# Shaping a minibinder against orchid pollen-specific protein C13

A phenylalanine in a loop marks this site on pollen-specific protein C13 from Orchidaceae. The site also includes charged loops and a helix bearing a tyrosine. The binder has 83 residues and meets the target with two helices.

Target sequence: MTKFELIGTLCLISSIALVSSSDTFSIQGRVYCDTCRVGFETNITEYISGAKVKVECTHFTTNKVKHYNEGVTDSTGSYKINVVDGHEDEICEVVLVNSSLENCKEIEIGRDRAQVLLANDGGISGKARHANSLGFLRNEPLPSCAKLLKEYYGLGEEE

Starting binder: YSKYKIQQLFNRLITSMEENLDIKPSSKEALEEFFKQIKRRIKNFKKLFEEVFGKNYSKKEKKILEKYEEVEKKYEEKKKKNQ

This is the structural model for those sequences.
Amino acid sequence: MTKFELIGTLCLISSIALVSSSDTFSIQGRVYCDTCRVGFETNITEYISGAKVKVECTHFTTNKVKHYNEGVTDSTGSYKINVVDGHEDEICEVVLVNSSLENCKEIEIGRDRAQVLLANDGGISGKARHANSLGFLRNEPLPSCAKLLKEYYGLGEEE
Amino acid sequence: YSKYKIQQLFNRLITSMEENLDIKPSSKEALEEFFKQIKRRIKNFKKLFEEVFGKNYSKKEKKILEKYEEVEKKYEEKKKKNQ
């Protein structure tokens, strides 16, 4: 019995495994209108249907930036982006691209992206990954914003 | 204290404005939009700050406003350099 046949089989298996050995992550999140321009969701937040986001990954050691799939939010302001392959050596982020809401299209630098882990580690079961909500800024704060903010902080003080 | 938390909010908005000073828009159109957005952010900050704290600012609130005015001045200087 020769070892030649076993070597040939292992090479074919390796080639097939390389072609078919991919994981698909499902990145989920929401896009909102920051109606008070405060950097977080409030009771008067408006979720944006038809907003566009993208996935961007930066390699730890080379600092090479890769752009991946885009997503568009549904009627609830939620998106789902499928990304193939593992990105264990990368920092991946969901990045705001466009808003469909006419009065709410401004992107605040430094608050335009949410980090997401695209790896099998960390005790997270399955391939669903949740990104923090991202917000476009409304052109002007809604008239009720000052009252809402005072109530929000006043409630914590008075209660 | 809740007043401290809302002061921290305004300080974070100022820091965001300071970080944007380093932005180098890639085109004349991007530069014009950049300054248009900055002007809108300055207007909205001032309006919201006054509506929240009123007319009689504490010592800490005055300091926040002074820092904000310093950042506003830096943007005016940046605008002049790009004209």
């Amino acid at each position: 019995m020769t070892k030649f046949e076993l070597i040939g089989t292992l090479c074919l298996i390796s080639s097939i495994a390389l072609v078919s050995s991919s994981d698909t992550f499902s990145i989920q999140g929401r896009v909102y209108c920051d109606t008070c321009r405060v950097g977080f969701e409030t009771n008067i937040t408006e979720y944006i249907s038809g907003a566009k986001v993208k996935v961007e990954c930066t390699h730890f050691t080379t600092n090479k930036v890769k752009h991946y799939n885009e997503g568009v939010t549904d009627s609830t302001g939620s998106y789902k982006i499928n990304v193939v392959d593992g990105h264990e050596d990368e920092i991946c982020e969901v990045v705001l691209v466009n808003s469909s809401l006419e009065n709410c299209k401004e992107i605040e630098i430094g608050r335009d992206r949410a980090q997401v882990l695209l790896a099998n580690d960390g005790g997270i079961s399955g391939k669903a990954r949740h990104a923090n909500s991202l917000g476009f800024l409304r052109n002007e704060p809604l008239p009720s914003c000052a009252k809402l903010l005072k109530e929000y902080y006043g409630l914590g003080e008075e209660e | 204290y809740s007043k401290y938390k809302i002061q921290q909010l305004f300080n974070r908005l100022i820091t965001s404005m300071e970080e944007n000073l380093d932005i180098k828009p890639s085109s004349k159109e991007a530069l014009e939009e950049f300054f248009k957005q900055i002007k809108r952010r300055i207007k909205n900050f001032k309006k919201l700050f006054e509506e929240v704290f009123g007319k009689n600012y504490s010592k800490k609130e005055k300091k926040i406003l002074e820092k904000y005015e310093e950042v506003e001045k830096k943007y005016e200087e940046k605008k002049k350099k790009n004209q």

Every structure and binding outcome here is computed, not measured. Each variant is compared with the parent, the best design so far, and all mutations are in the binder.

## The binder's N-terminus and helix 2

How does S2D+E51F change affinity for the target?

Result: It probably lowers it. In the parent, Ser2 packs against the target's Tyr153 and hydrogen-bonds to its backbone, while Glu51 only grazes the target's Ala146 and Lys150. The variant has no reliable pose, so neither the new charge nor the new ring can be singled out.

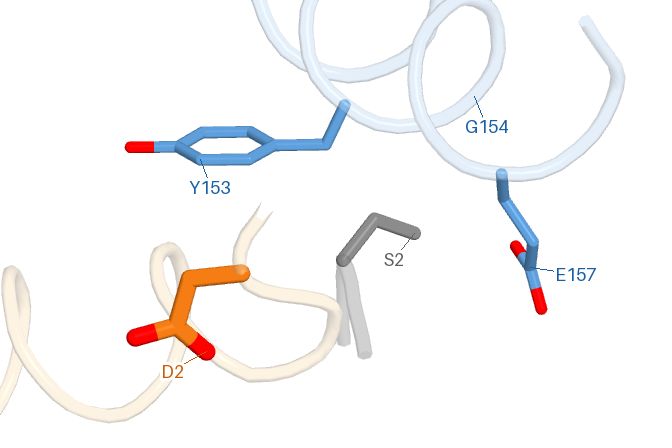
S2D laid onto the parent's pose near the target's Tyr153 and Glu157, with the old side chain gray, the new one orange and target residues blue. In every panel, a dashed line is a polar contact in that particular model; some don't hold up in repeat predictions, and the text doesn't count them.

Is S2A+L9Q a neutral change as far as binding goes?

Result: No, it is predicted to be detrimental. Alanine removes the hydroxyl of Ser2, and glutamine puts a polar amide where Leu9 rests on the target's Val38 and Phe40. The modelled placement becomes uncertain, possibly because that greasy patch suits an amide poorly.

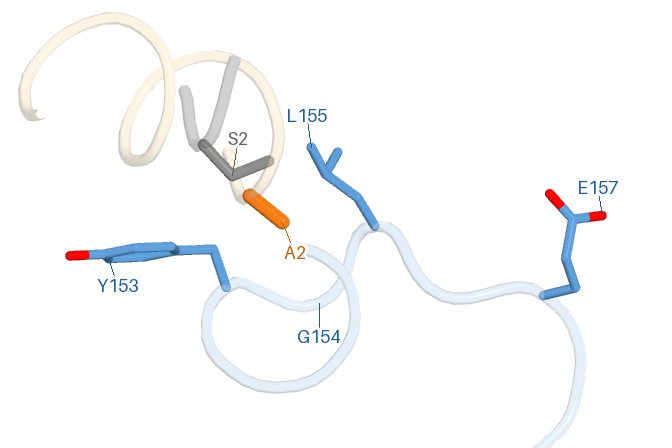
S2A beside the target's Tyr153, Gly154 and Leu155.

What does L31S+K47D do to target engagement?

Result: Engagement is predicted to be much stronger, and this variant becomes the parent. Neither helix 2 position touches the target steadily, before or after, so the effect is presumably indirect. The pose shifts: the binder's Glu33 reaches the target's Ile109, and its Arg40 gains a salt bridge to Glu140 and a hydrogen bond to the Asn139 backbone. Meanwhile, Ser2 leaves the target's Tyr153 and Leu9 leaves Val38.

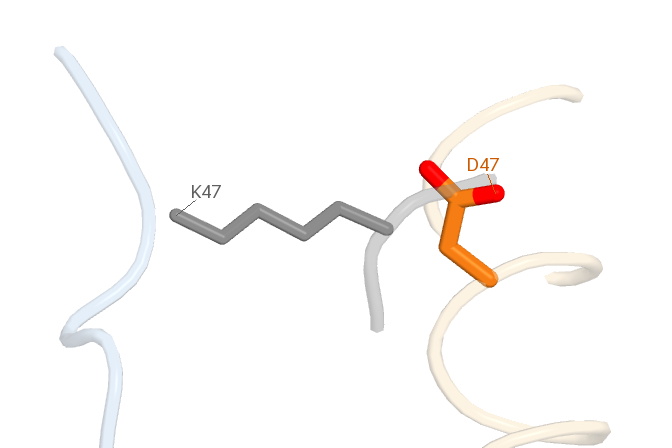
K47D, with no target residue close enough to be drawn.

## Across the target's loops and helix

Does L13R+V52L strengthen how the binder holds onto the target?

Result: No, predicted binding gets weaker. Arg13 keeps leucine's packing on the target's Val38 and Phe40, hydrogen-bonds to the Val38 backbone and pairs with Glu108, but lies near the like-charged Arg111. Leu52 adds the target's Leu155 to valine's contacts with Ala146 and Lys150. Repulsion may outweigh these gains, as may the packing that the binder's Ile6, Arg12 and Glu33 lose.

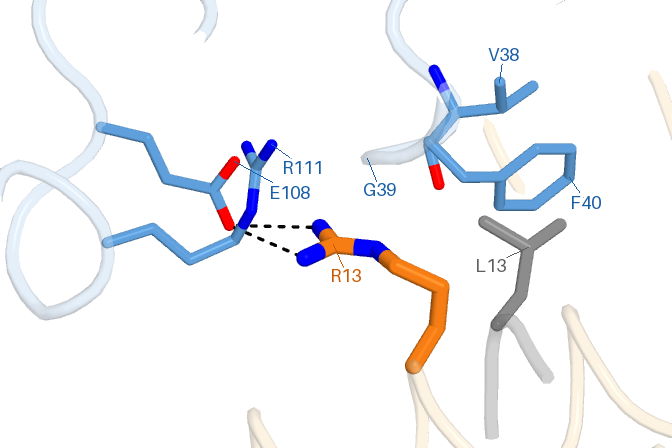
L13R among the target's Val38, Phe40, Glu108 and Arg111.

Would S16K+V52A likely compromise the binder's hold?

Result: Yes, severely, in the prediction, and no dependable pose remains. Ser16 has no steady contact in the parent, but lysine there could bring positive charge toward the target's Arg111. Alanine at 52 offers less surface than valine to the target's Ala146 and Lys150.

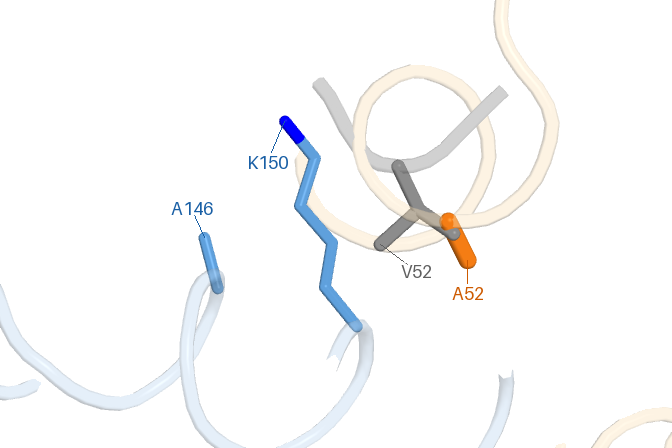
V52A facing the target's Ala146 and Lys150.

How does K5V+Q37I change affinity?

Result: It probably lowers it sharply, leaving the placement unresolved. The parent's Lys5 lies against the target's Tyr153, which a short valine may not reach. Its Gln37 hydrogen-bonds to the backbone of the target's Ile107 and Ile109, something an isoleucine side chain cannot do.

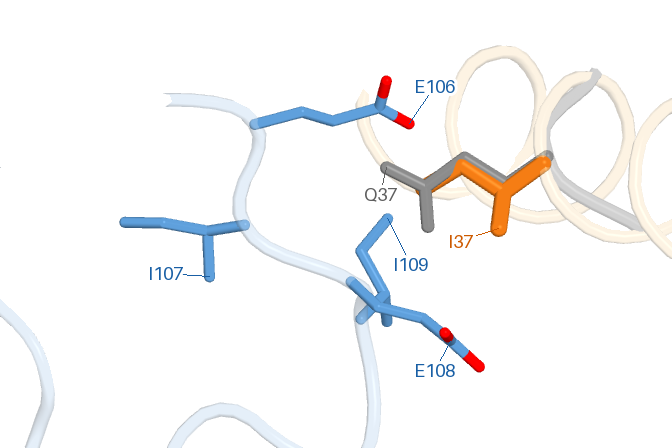
Q37I laid onto the parent's pose beside the target's Glu106, Ile107, Glu108 and Ile109.

Is K5E+S16N neutral for binding?

Result: No, it is predicted to be highly detrimental. Glutamate reverses the charge next to the target's Tyr153, and asparagine enlarges a serine with no regular partner. Without a trustworthy pose, the contacts cannot say which matters.

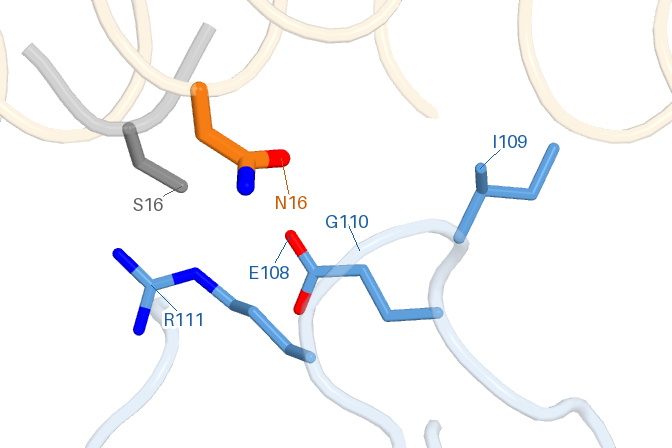
S16N near the target's Glu108, Ile109 and Arg111.

What consequence would you predict for F34Y+L48R?

Result: Probably far weaker engagement, with no settled pose. Phe34 packs on the target's Ile109, and Leu48 covers its Cys145, Ala146 and Leu149. Burying arginine against that nonpolar face seems costly, though the hydroxyl added at 34 could contribute.

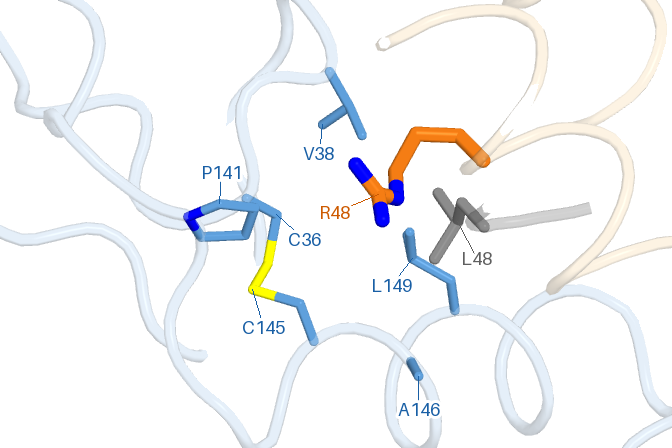
L48R by the target's Cys145, Ala146 and Leu149.

Does Y1A+L9W strengthen the binder's grip?

Result: No, modelled binding weakens. Ala1 gives up tyrosine's contact with the target's Gly156. Trp9 keeps leucine's contact with the target's Phe40 and adds Val38 and Leu149, but loses Tyr153. Tryptophan may be too bulky here, or the missing Tyr1 may be responsible; new hydrogen bonds from the binder's Ser16 and Gln37 do not compensate.

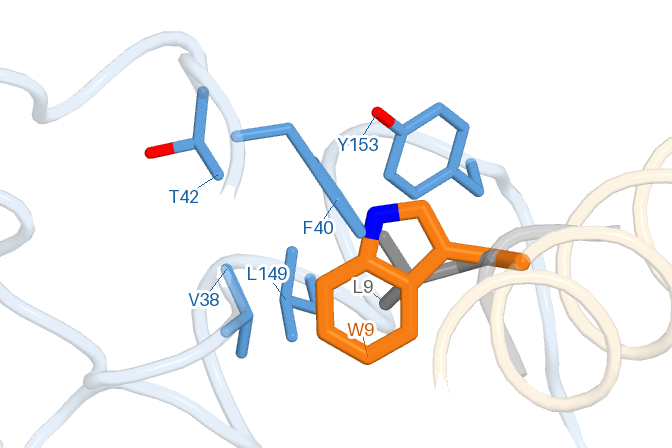
L9W among the target's Val38, Phe40, Leu149 and Tyr153.

## The target's acidic loops and the helix 1 face

Would R40E+R41E likely compromise the hold on the target?

Result: Yes, a large loss is predicted, and the complex has no credible arrangement. The parent's Arg40 forms salt bridges with the target's Glu106 and Glu140, and Arg41 pairs with Glu108. Glutamates would turn those attractions into repulsions.

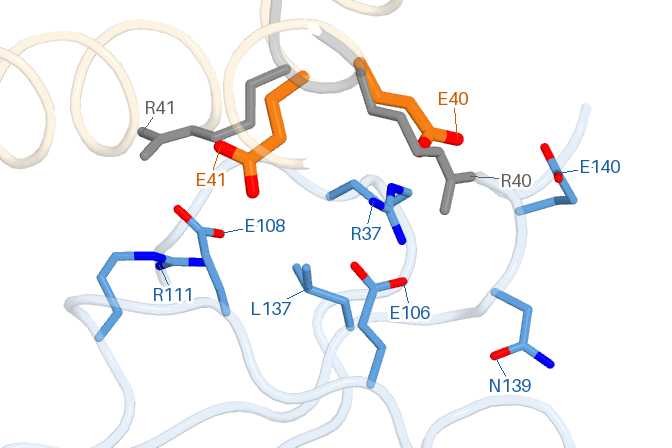
R40E+R41E laid onto the parent's pose near the target's Arg37, Glu106, Glu108 and Glu140.

How does E33R+R40I change affinity?

Result: It probably lowers it greatly, and the pose is in doubt. Both mutations remove a like-charge pairing: Glu33 with the target's Glu106, and Arg40 with the target's Arg37. Yet isoleucine cannot replace Arg40's salt bridges or its hydrogen bond to the target's Asn139 backbone, which plausibly matter more.

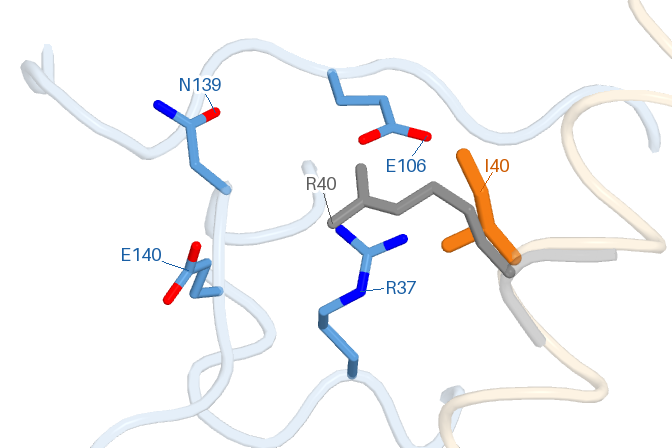
R40I beside the target's Arg37, Glu106, Asn139 and Glu140.

Is K5E+L13R a neutral change?

Result: No, predicted binding falls steeply, with no convincing pose. The mutations replace Lys5 on the target's Tyr153 and Leu13 on its Val38 and Phe40. Every variant lacking Lys5 has fared much worse, which suggests it matters, although it never changes alone.

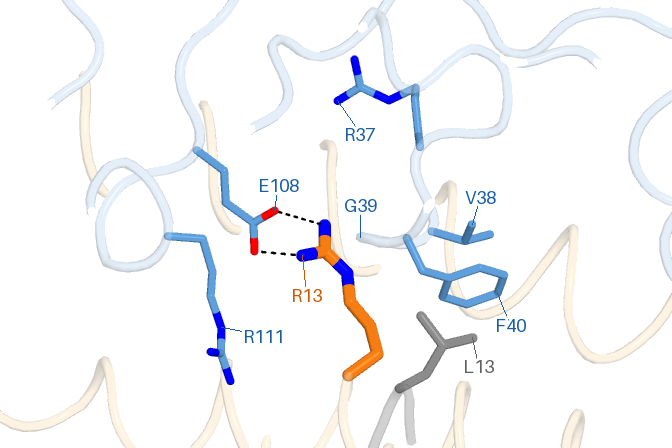
L13R near the target's Val38, Phe40, Glu108 and Arg111.

What would I6V+E33D do to target engagement?

Result: Probably weaken it. Each side chain loses a carbon. Val6 keeps the target's Tyr153 but no longer reaches Leu149, and Asp33 only brushes Ile109, where glutamate packed. The thinner packing apparently outweighs new polar links from the binder's Glu19 to Arg111 and Gln37 to Glu106.

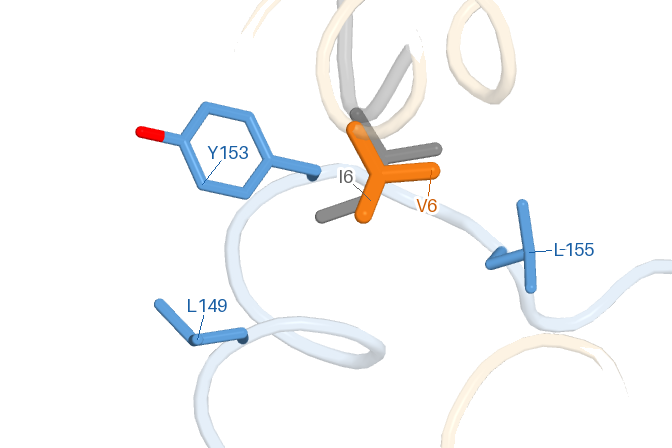
I6V next to the target's Leu149, Tyr153 and Leu155.

## Around the target's Phe40, Ile109 and Ala146

Does R12Y+V52Y strengthen the binder's hold?

Result: No, binding is expected to be much weaker, and the binder cannot be placed reliably. Arg12 packs on the target's Phe40, and Val52 on its Ala146 and Lys150. A tyrosine might crowd either spot. Leucine, alanine and tyrosine at 52 all appear in poorer variants, each with a second mutation.

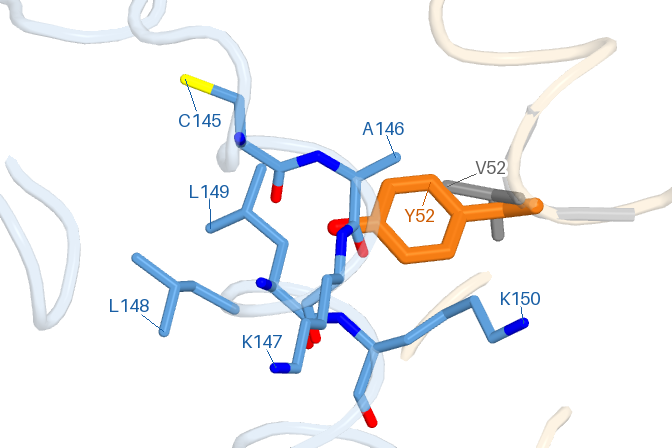
V52Y laid onto the parent's pose by the target's Ala146, Leu149 and Lys150.

Would I6L+F34W likely compromise the hold?

Result: Unlikely; the hold probably tightens, and both mutations are carried forward. Leu6 retains the target's Leu149 and Tyr153 and adds Lys150, while Trp34 presents a larger ring to Ile109. The binder's Ser16 now packs on the target's Phe40 and hydrogen-bonds to Arg111, although Gln37 and Arg41 lose some packing. A closer nonpolar fit may explain the gain, but neither mutation is isolated.

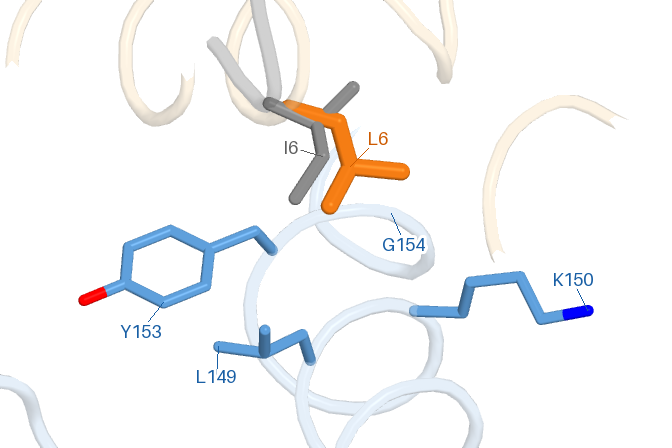
I6L against the target's Leu149, Lys150 and Tyr153.

How does L9F+S16I change affinity?

Result: It probably raises it, giving a new parent. Leu9 touches the target's Phe40 and Leu149; Phe9 also reaches Val38 and Tyr153, spanning loop and helix. Ile16 trades serine's hydrogen bonds for packing on the target's Gly39, Phe40 and Arg111. The binder's Leu6 loses Leu149, and Arg41 regains its packing on Glu108. Together, the mutations seem to cover the nonpolar patch more fully.

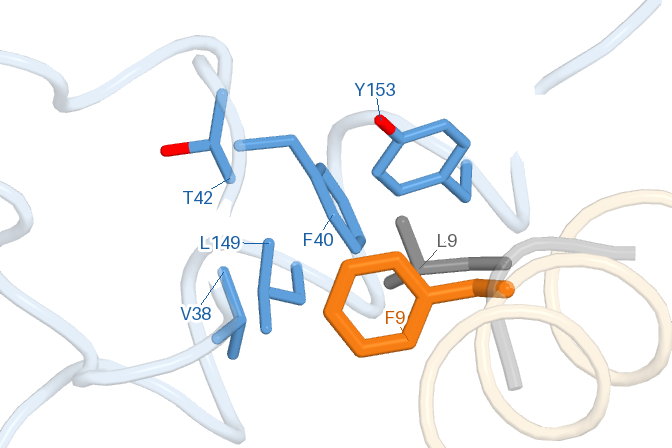
L9F among the target's Val38, Phe40, Leu149 and Tyr153.

Is A30G+E51L neutral for binding?

Result: No, it is predicted to be very detrimental, with no clear pose. Ala30 hardly meets the target's Ile109, and Glu51 rests on its Ala146. These modest contacts do not explain so large a loss, though glycine may destabilize helix 2.

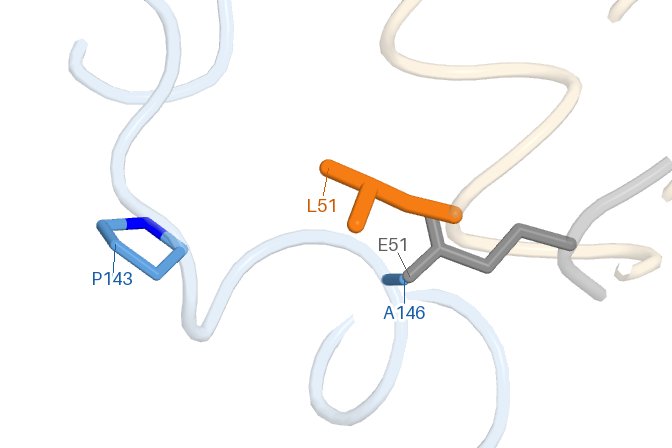
E51L near the target's Pro143 and Ala146.

## The whole interface

The best design carries I6L+L9F+S16I+L31S+F34W+K47D. It is predicted to bind far better than the start, with a confidently modelled interface.

Final binder: YSKYKLQQFFNRLITIMEENLDIKPSSKEASEEWFKQIKRRIKNFKDLFEEVFGKNYSKKEKKILEKYEEVEKKYEEKKKKNQ

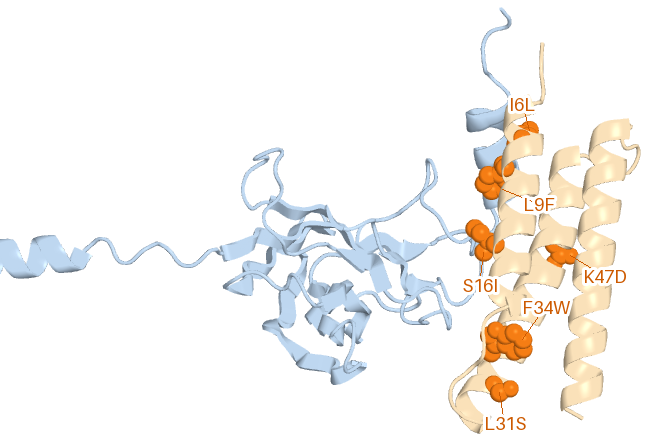
The final complex, with the target pale blue, the binder pale orange and side chains that differ from the start as orange spheres.

Because the mutations come in pairs, preferences at single positions remain inferences. The predictions favor nonpolar cover for the target's Val38, Phe40, Leu149 and Tyr153: leucine at binder positions 6 and 13, phenylalanine at 9 and isoleucine at 16, with Lys5 and Arg12 alongside. They favor the binder's Leu48 and Val52 against the target's Ala146, and Trp34 against Ile109.

The target's Glu106, Glu108 and Glu140 are best met, in these models, by arginines at binder positions 40 and 41, with Gln37 bonding to the nearby backbone. The binder's Ser31 and Asp47 are favored together despite making no steady contact.

The predictions argue against charged or polar replacements at binder positions 9, 13 and 48, removing the arginines at 40 and 41, shortening side chains that pack, and placing glycine in helix 2. Extra bulk or new contacts alone do not guarantee better predicted binding.